# Mutating a minibinder against the tail fiber assembly protein Gpg

The starting design is a helical minibinder of 83 residues, modelled against the tail fiber assembly protein (Gpg) of Escherichia coli.

Target sequence: MMHLKNITAGNPKTKEQYQLTKQFNIKWLYSDDGKNWYEEQKNFQPDTLKMVYDHNGVIICIEKDVSAINPEGASVVELT

Starting design: SSSLGFSSKELNIIPLAFALVMIGISDETIKGELKKLGFSKEQRKEIVDFAKEKKKEYGESTLEELMKIFEEFKDFVEEVKNR

The two are predicted to dock like this:
Amino acid sequence: MMHLKNITAGNPKTKEQYQLTKQFNIKWLYSDDGKNWYEEQKNFQPDTLKMVYDHNGVIICIEKDVSAINPEGASVVELT
Amino acid sequence: SSSLGFSSKELNIIPLAFALVMIGISDETIKGELKKLGFSKEQRKEIVDFAKEKKKEYGESTLEELMKIFEEFKDFVEEVKNR
């Protein structure tokens, strides 16, 4: 079960990310344990529901397609 | 012309999608960002394939080559949008 908590913008962590951020102002998104949202998407199963909830625990949306989620300021949990 | 038909929020997605290609993020994640720009499934595949071919052609890019590839990518994305 994938669970990415409190996803927020963070600094680039690799030289390649730093270069891209400098040139293009990329907003890299990280869970509170430091996992990269864009890298972690492959670890969600394609046919599970993903629940997005805010800081108050309010459900914002439920999606099967993790790539359609805009997760900033929220948490994303896979329902298995 | 670079920004025709895209909002300011959507314009941030183009450089993000490019950056995701360059660091090797999965195609499905990149296509998801392009879906937010309103592209069809076939169009998203075309754009990702174009970007990956350009990355492959340049290999280890200097900053100048990186910016050249980005401009080609941006022009292609805009071309697909205006079809």

On binder helix 1, P15, L16, F18, A19, L20 and I23 cover a hydrophobic patch formed by target L20, F24, I26, W28 and Y38. In the following loop, binder I25 rests on target Y38 and E39. Helix 2 is more polar: its T29 hydrogen-bonds to target Q41, its K35 forms a salt bridge with target D65, and its K36 hydrogen-bonds to target N70 and the I69 backbone. Helix 4 lays L63, L66, M67 and F70 along target Q19, L20, Q23 and F24.

All structures and shifts in binding described here come from computation, and none has been checked by experiment. Each mutant is made from the best design so far, the incumbent, and compared with it.

## T29->L

With T29->L in helix 2, the design ranks far worse. Threonine touches target Y38 and hydrogen-bonds to Q41, whereas the mutant cannot be placed reliably on the target. Leucine is larger and has no hydroxyl, so crowding or the missing bond may be responsible.

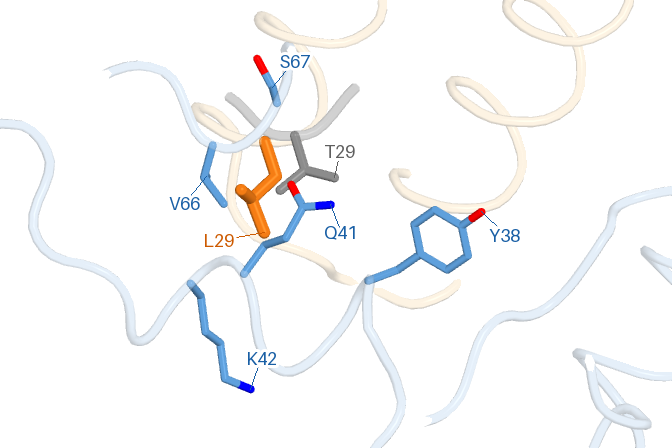
T29->L near target Y38, Q41, K42, V66 and S67, with the old side chain gray, the new one orange and target residues blue. In every panel, a dashed line is a polar contact in that particular model; a bond that most other predictions lack is treated as absent in the text.

## S26->D

Computed binding goes up sharply with S26->D. The serine in this binder loop has no lasting partner, but aspartate lies against target K42. A negative side chain plausibly suits the positive lysine, although no salt bridge is modelled. This mutant becomes the incumbent.

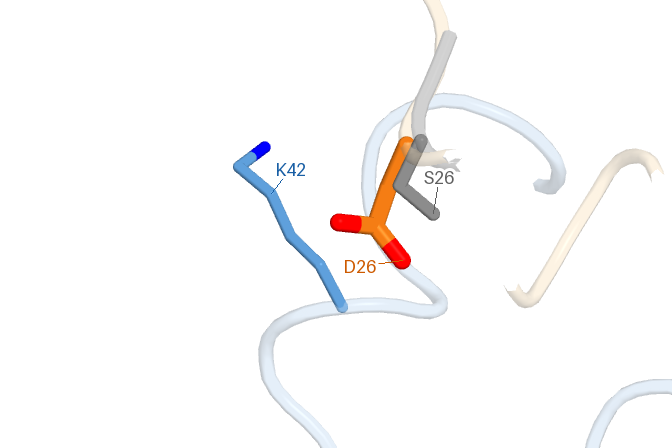
S26->D beside target K42.

## M67->N

M67->N in helix 4 ranks better and is carried forward. Methionine leans on target Q23 and F24, while the shorter asparagine hydrogen-bonds to Q23. Binder L63 also reaches target Q19, though binder P15 and L16 leave target F24 and I26, respectively. The pairing of two amides may outweigh the lost packing.

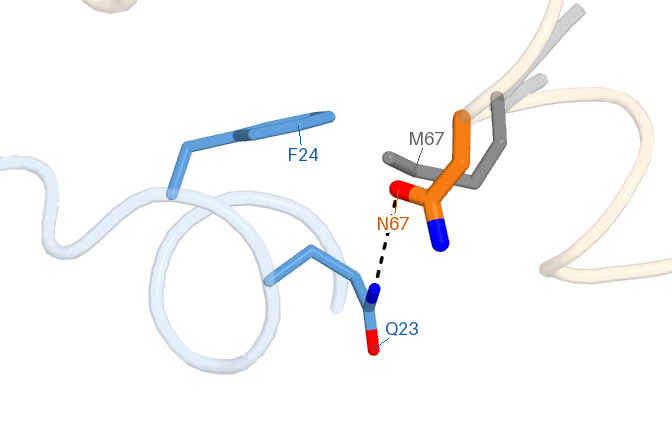
M67->N with target Q23 and F24.

## A19->I

A19->I is predicted to impair binding severely. This helix 1 alanine sits against target L20 and I26, and with isoleucine no dependable binding arrangement emerges. A hydrophobic site also has a size limit, which the branched side chain probably exceeds.

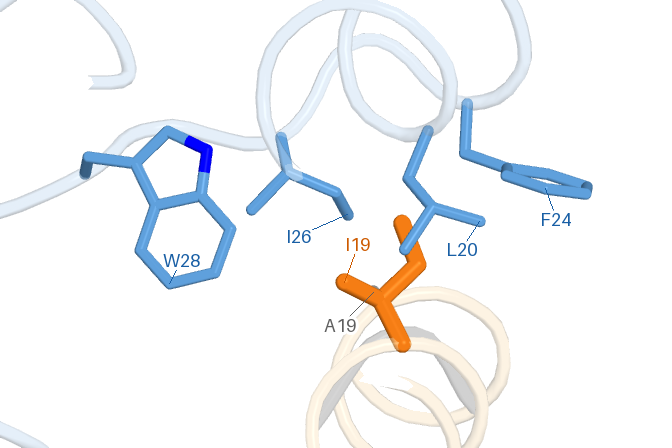
A19->I among target L20, F24, I26 and W28.

## K35->M/T62->W

The pair K35->M/T62->W is predicted to improve binding, and both mutations join the incumbent. In helix 2, position 35 trades its salt bridge with target D65 for nonpolar contact with A68. In helix 4, tryptophan reaches target E16, where threonine had no stable contact. Binder L63 gains target K15 and E16, while binder M22 loses target L20. Broader packing may explain the gain, but neither mutation can be credited alone.

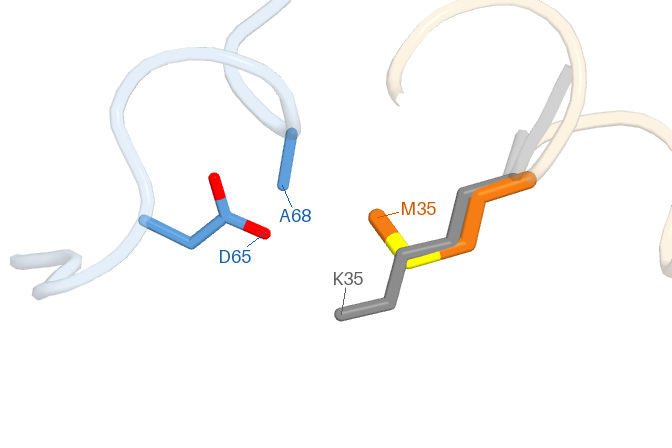
K35->M with target D65 and A68.

## L16->F/D26->N

Computed binding goes down with L16->F/D26->N. In helix 1, phenylalanine keeps leucine's contact with target Y38 and adds I26. Asparagine still meets target K42, but without a charge. Elsewhere, binder K36 loses target A68 and its bond to N70. Either the neutralized loop or a disturbance from the larger ring could account for the decline.

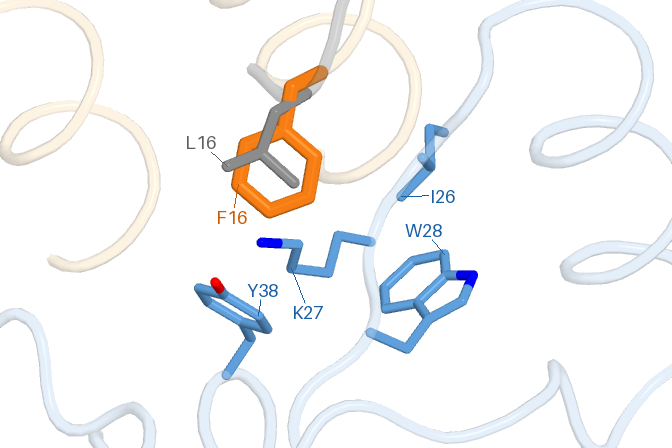
L16->F near target I26, K27, W28 and Y38.

## L20->I/M35->E

The L20->I/M35->E mutant ranks far worse. Binder L20 spans target W28 and Y38, but isoleucine retains only Y38. Glutamate replaces methionine's contact with target A68 by a negative charge close to target D65. The binder shifts, and its hydrogen bonds to target Q41 and N70 disappear. Poorer shape fit and charge repulsion may both contribute.

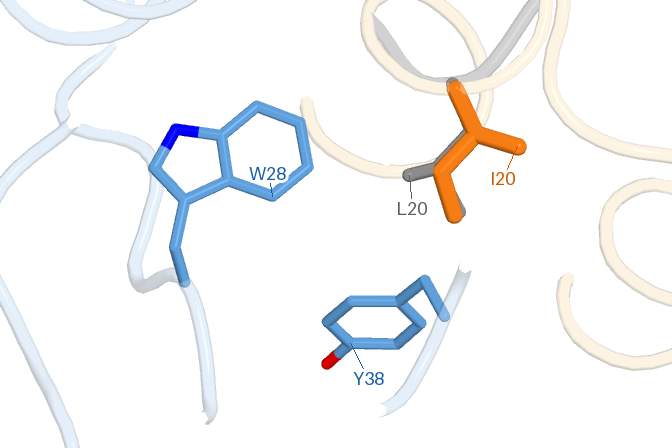
Binder L20->I against target W28 and Y38.

## E28->Q

E28->Q leaves computed binding about the same, so the incumbent stays. Glutamate and glutamine both merely graze target S67 from helix 2, which suggests that this peripheral charge matters little.

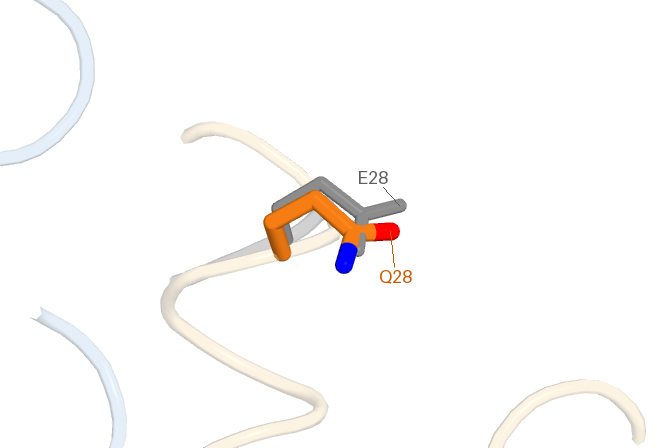
E28->Q, with no target residue near enough to draw.

## A19->V

With A19->V, the design ranks worse. Valine keeps alanine's contacts with target L20 and I26 and adds F24 and W28, while binder L63 loses target K15. Touching more residues need not mean fitting better. Together with the larger setback for isoleucine, this suggests a space best suited to a small side chain.

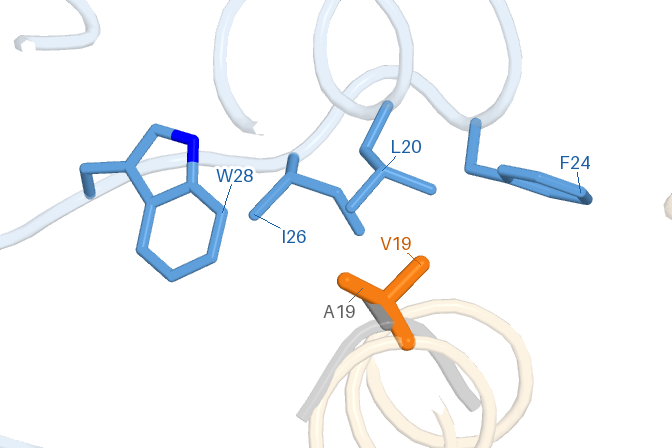
A19->V surrounded by target L20, F24, I26 and W28.

## G32->N

G32->N in helix 2 is predicted to impair binding. Glycine only brushes target S67, and asparagine settles against it. However, binder T29 loses its bond to target Q41, and binder K36 loses target A68 and N70 while gaining a bond to the S67 backbone. The added side chain seems to disturb the polar contacts on either side.

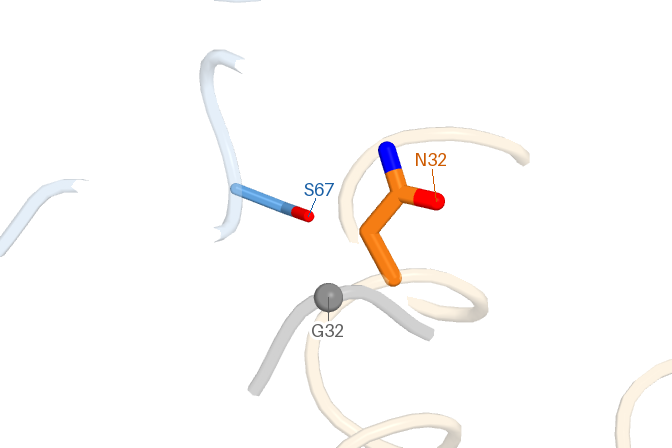
G32->N next to target S67.

## F18->Y/M22->Y

Computed binding goes down steeply for F18->Y/M22->Y in helix 1. In the incumbent, F18 rests on target F24, and binder M22 has no consistent partner. The mutant yields no trustworthy complex, so contacts cannot explain the result. A hydroxyl in a nonpolar site and excess bulk are both possibilities.

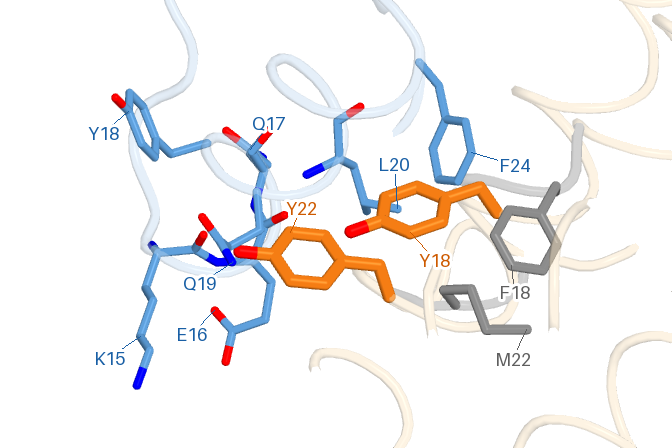
F18->Y/M22->Y laid onto the earlier design's pose, with target residues including E16, Q19, L20 and F24.

## L20->W

The binder mutation L20->W ranks far worse. Leucine fits against target W28 and Y38, while the tryptophan mutant has no reliable placement. Aromatic neighbors do not guarantee room for another ring, and the indole is probably too large.

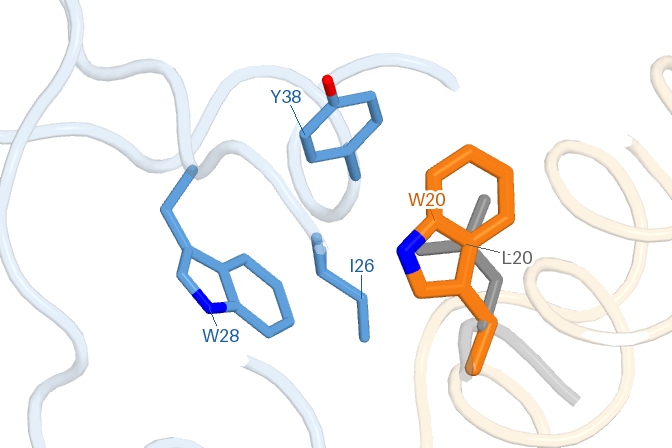
Binder L20->W near target I26, W28 and Y38.

## G32->T/K36->I

Together, G32->T/K36->I are predicted to impair binding greatly. Threonine makes fuller contact with target S67 than glycine does, but isoleucine gives up lysine's hold on target A68, I69 and N70. Binder T29 also loses target Y38 and its bond to Q41. Helix 2 appears to lose its polar anchors, though each mutation's share is unknown.

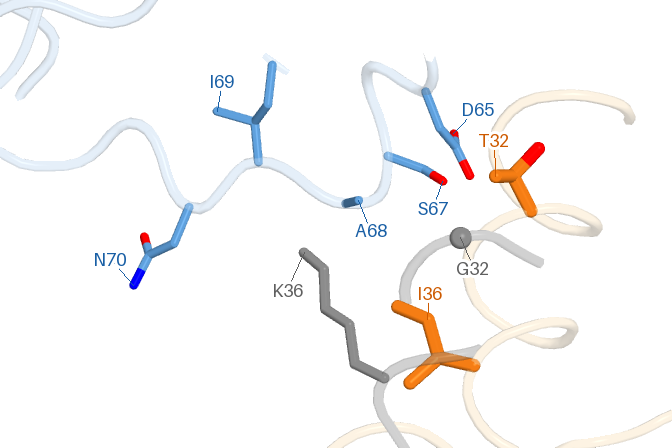
G32->T/K36->I with target D65, S67, A68, I69 and N70.

## F70->Y

F70->Y ranks about level with the incumbent and is not kept. Either ring lies against target F24 from helix 4, and binder P15 regains contact with that residue. The added hydroxyl seems tolerated without offering an advantage.

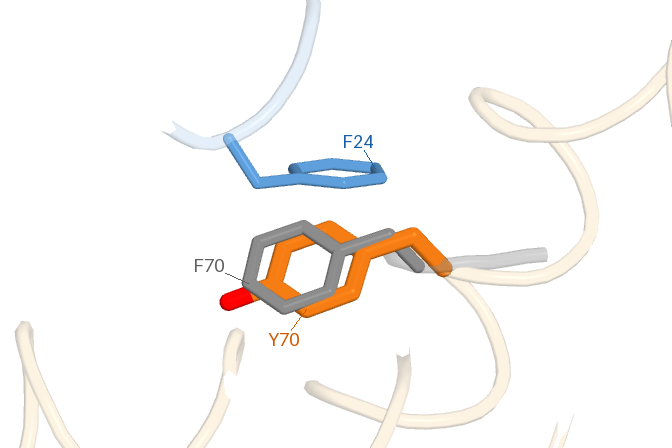
F70->Y beside target F24.

## D26->S/W62->E

The combination D26->S/W62->E ranks worse. Serine loses aspartate's contact with target K42, and glutamate loses tryptophan's contact with target E16. Binder L63 moves from target K15, E16 and Q19 to Q23. The decline agrees with the earlier benefit of aspartate at 26, but it does not isolate the value of tryptophan at 62.

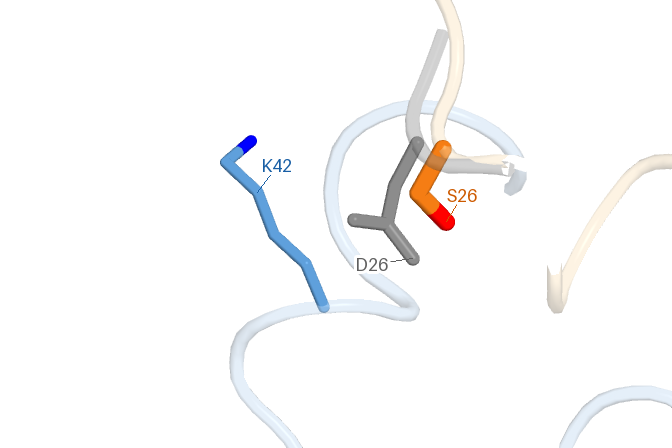
D26->S near target K42.

## T29->W/K36->W

With T29->W/K36->W, computed binding goes down by a wide margin. Binder W29 touches target Q41 and V66, without threonine's hydrogen bond or its contact with target Y38. Binder W36 only skims target S67 and A68, making neither of lysine's bonds. Large rings appear to be poor substitutes for these directed polar contacts.

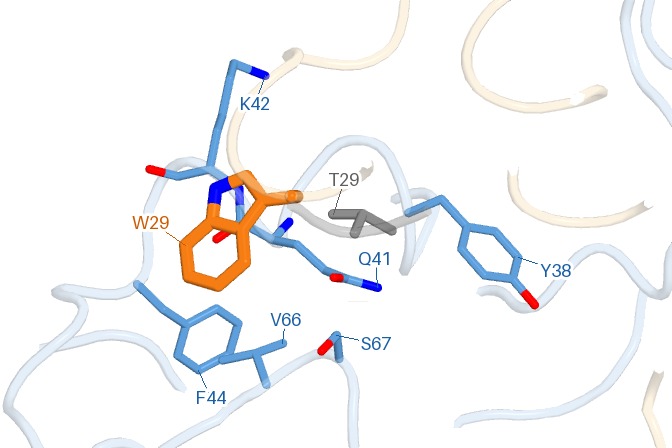
T29->W among target Y38, Q41, K42, F44, V66 and S67.

## K36->S

K36->S alone is predicted to impair binding. Lysine lies along target A68 and bonds to N70 and the I69 backbone, whereas serine makes no lasting contact. Serine can form hydrogen bonds too, so the loss probably reflects its short reach, and perhaps its lack of charge.

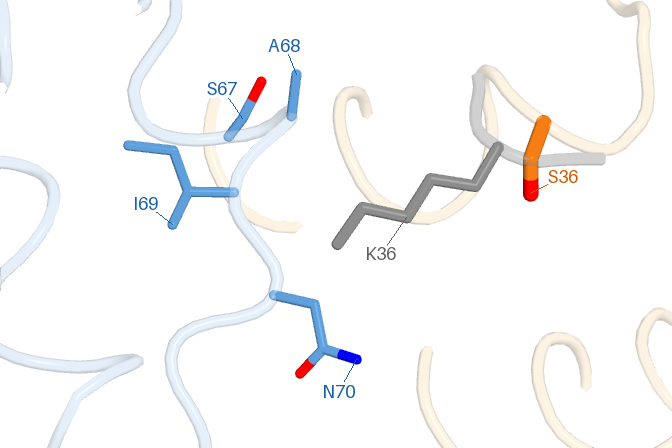
K36->S facing target S67, A68, I69 and N70.

## F18->E/M35->E

F18->E/M35->E ranks far worse. The incumbent's nonpolar side chains meet target F24 and A68, respectively, and the mutant's position on the target is too uncertain to assign contacts. One carboxylate would face the hydrophobic patch and the other would approach target D65, both plausible penalties.

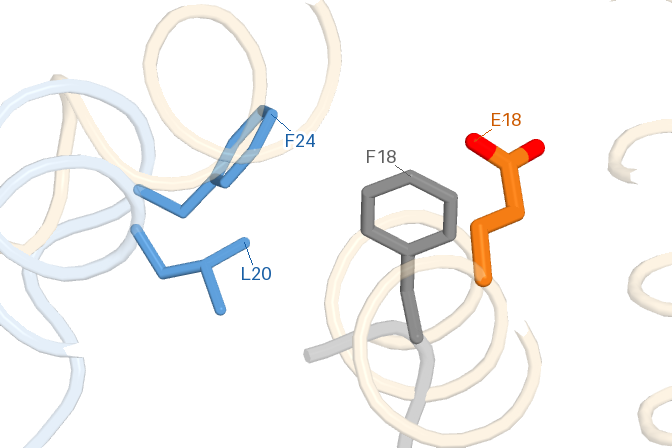
F18->E laid onto the earlier design's pose, with target L20 and F24.

## The final design

The best design carries S26->D/K35->M/T62->W/M67->N. It ranks far better than the start, and its interface is predicted with confidence.

Final sequence: SSSLGFSSKELNIIPLAFALVMIGIDDETIKGELMKLGFSKEQRKEIVDFAKEKKKEYGESWLEELNKIFEEFKDFVEEVKNR

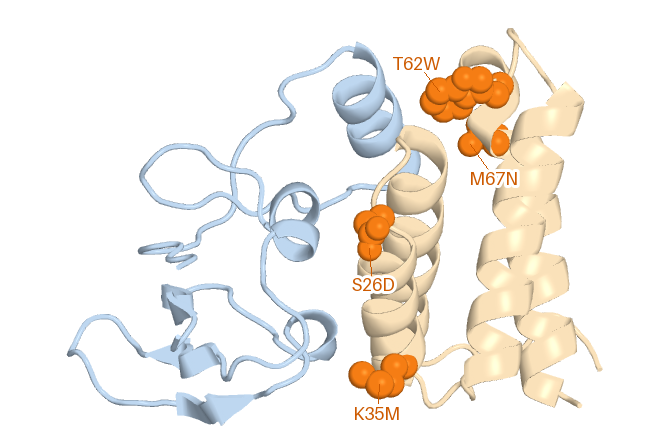
The whole final complex, with the target pale blue, the binder pale orange and side chains that differ from the start as orange spheres.

## What this target wants from a binder

The predictions favor a closely fitted nonpolar face on binder helix 1: L16 on target Y38, F18 on target F24, a small alanine at 19 against target L20 and I26, and leucine at 20 across target W28 and Y38. Binder I23 and I25 extend this surface but are untested.

Around that core, they favor specific polar partners: aspartate at binder 26 beside target K42, threonine at 29 bonding to target Q41, a long lysine at 36 reaching target I69 and N70, and asparagine at 67 bonding to target Q23. Methionine at 35 and tryptophan at 62 are favored as a pair. Binder L63 and L66 supply packing from helix 4, and position 70 accepts phenylalanine or tyrosine against target F24.

The predictions argue against added bulk at binder 19, 20 and 29, against replacing glycine at 32 with the larger residues tried, and against giving up lysine at 36. Negative charge at binder 18 or 35 also looks unfavorable, although that evidence comes only from double mutants.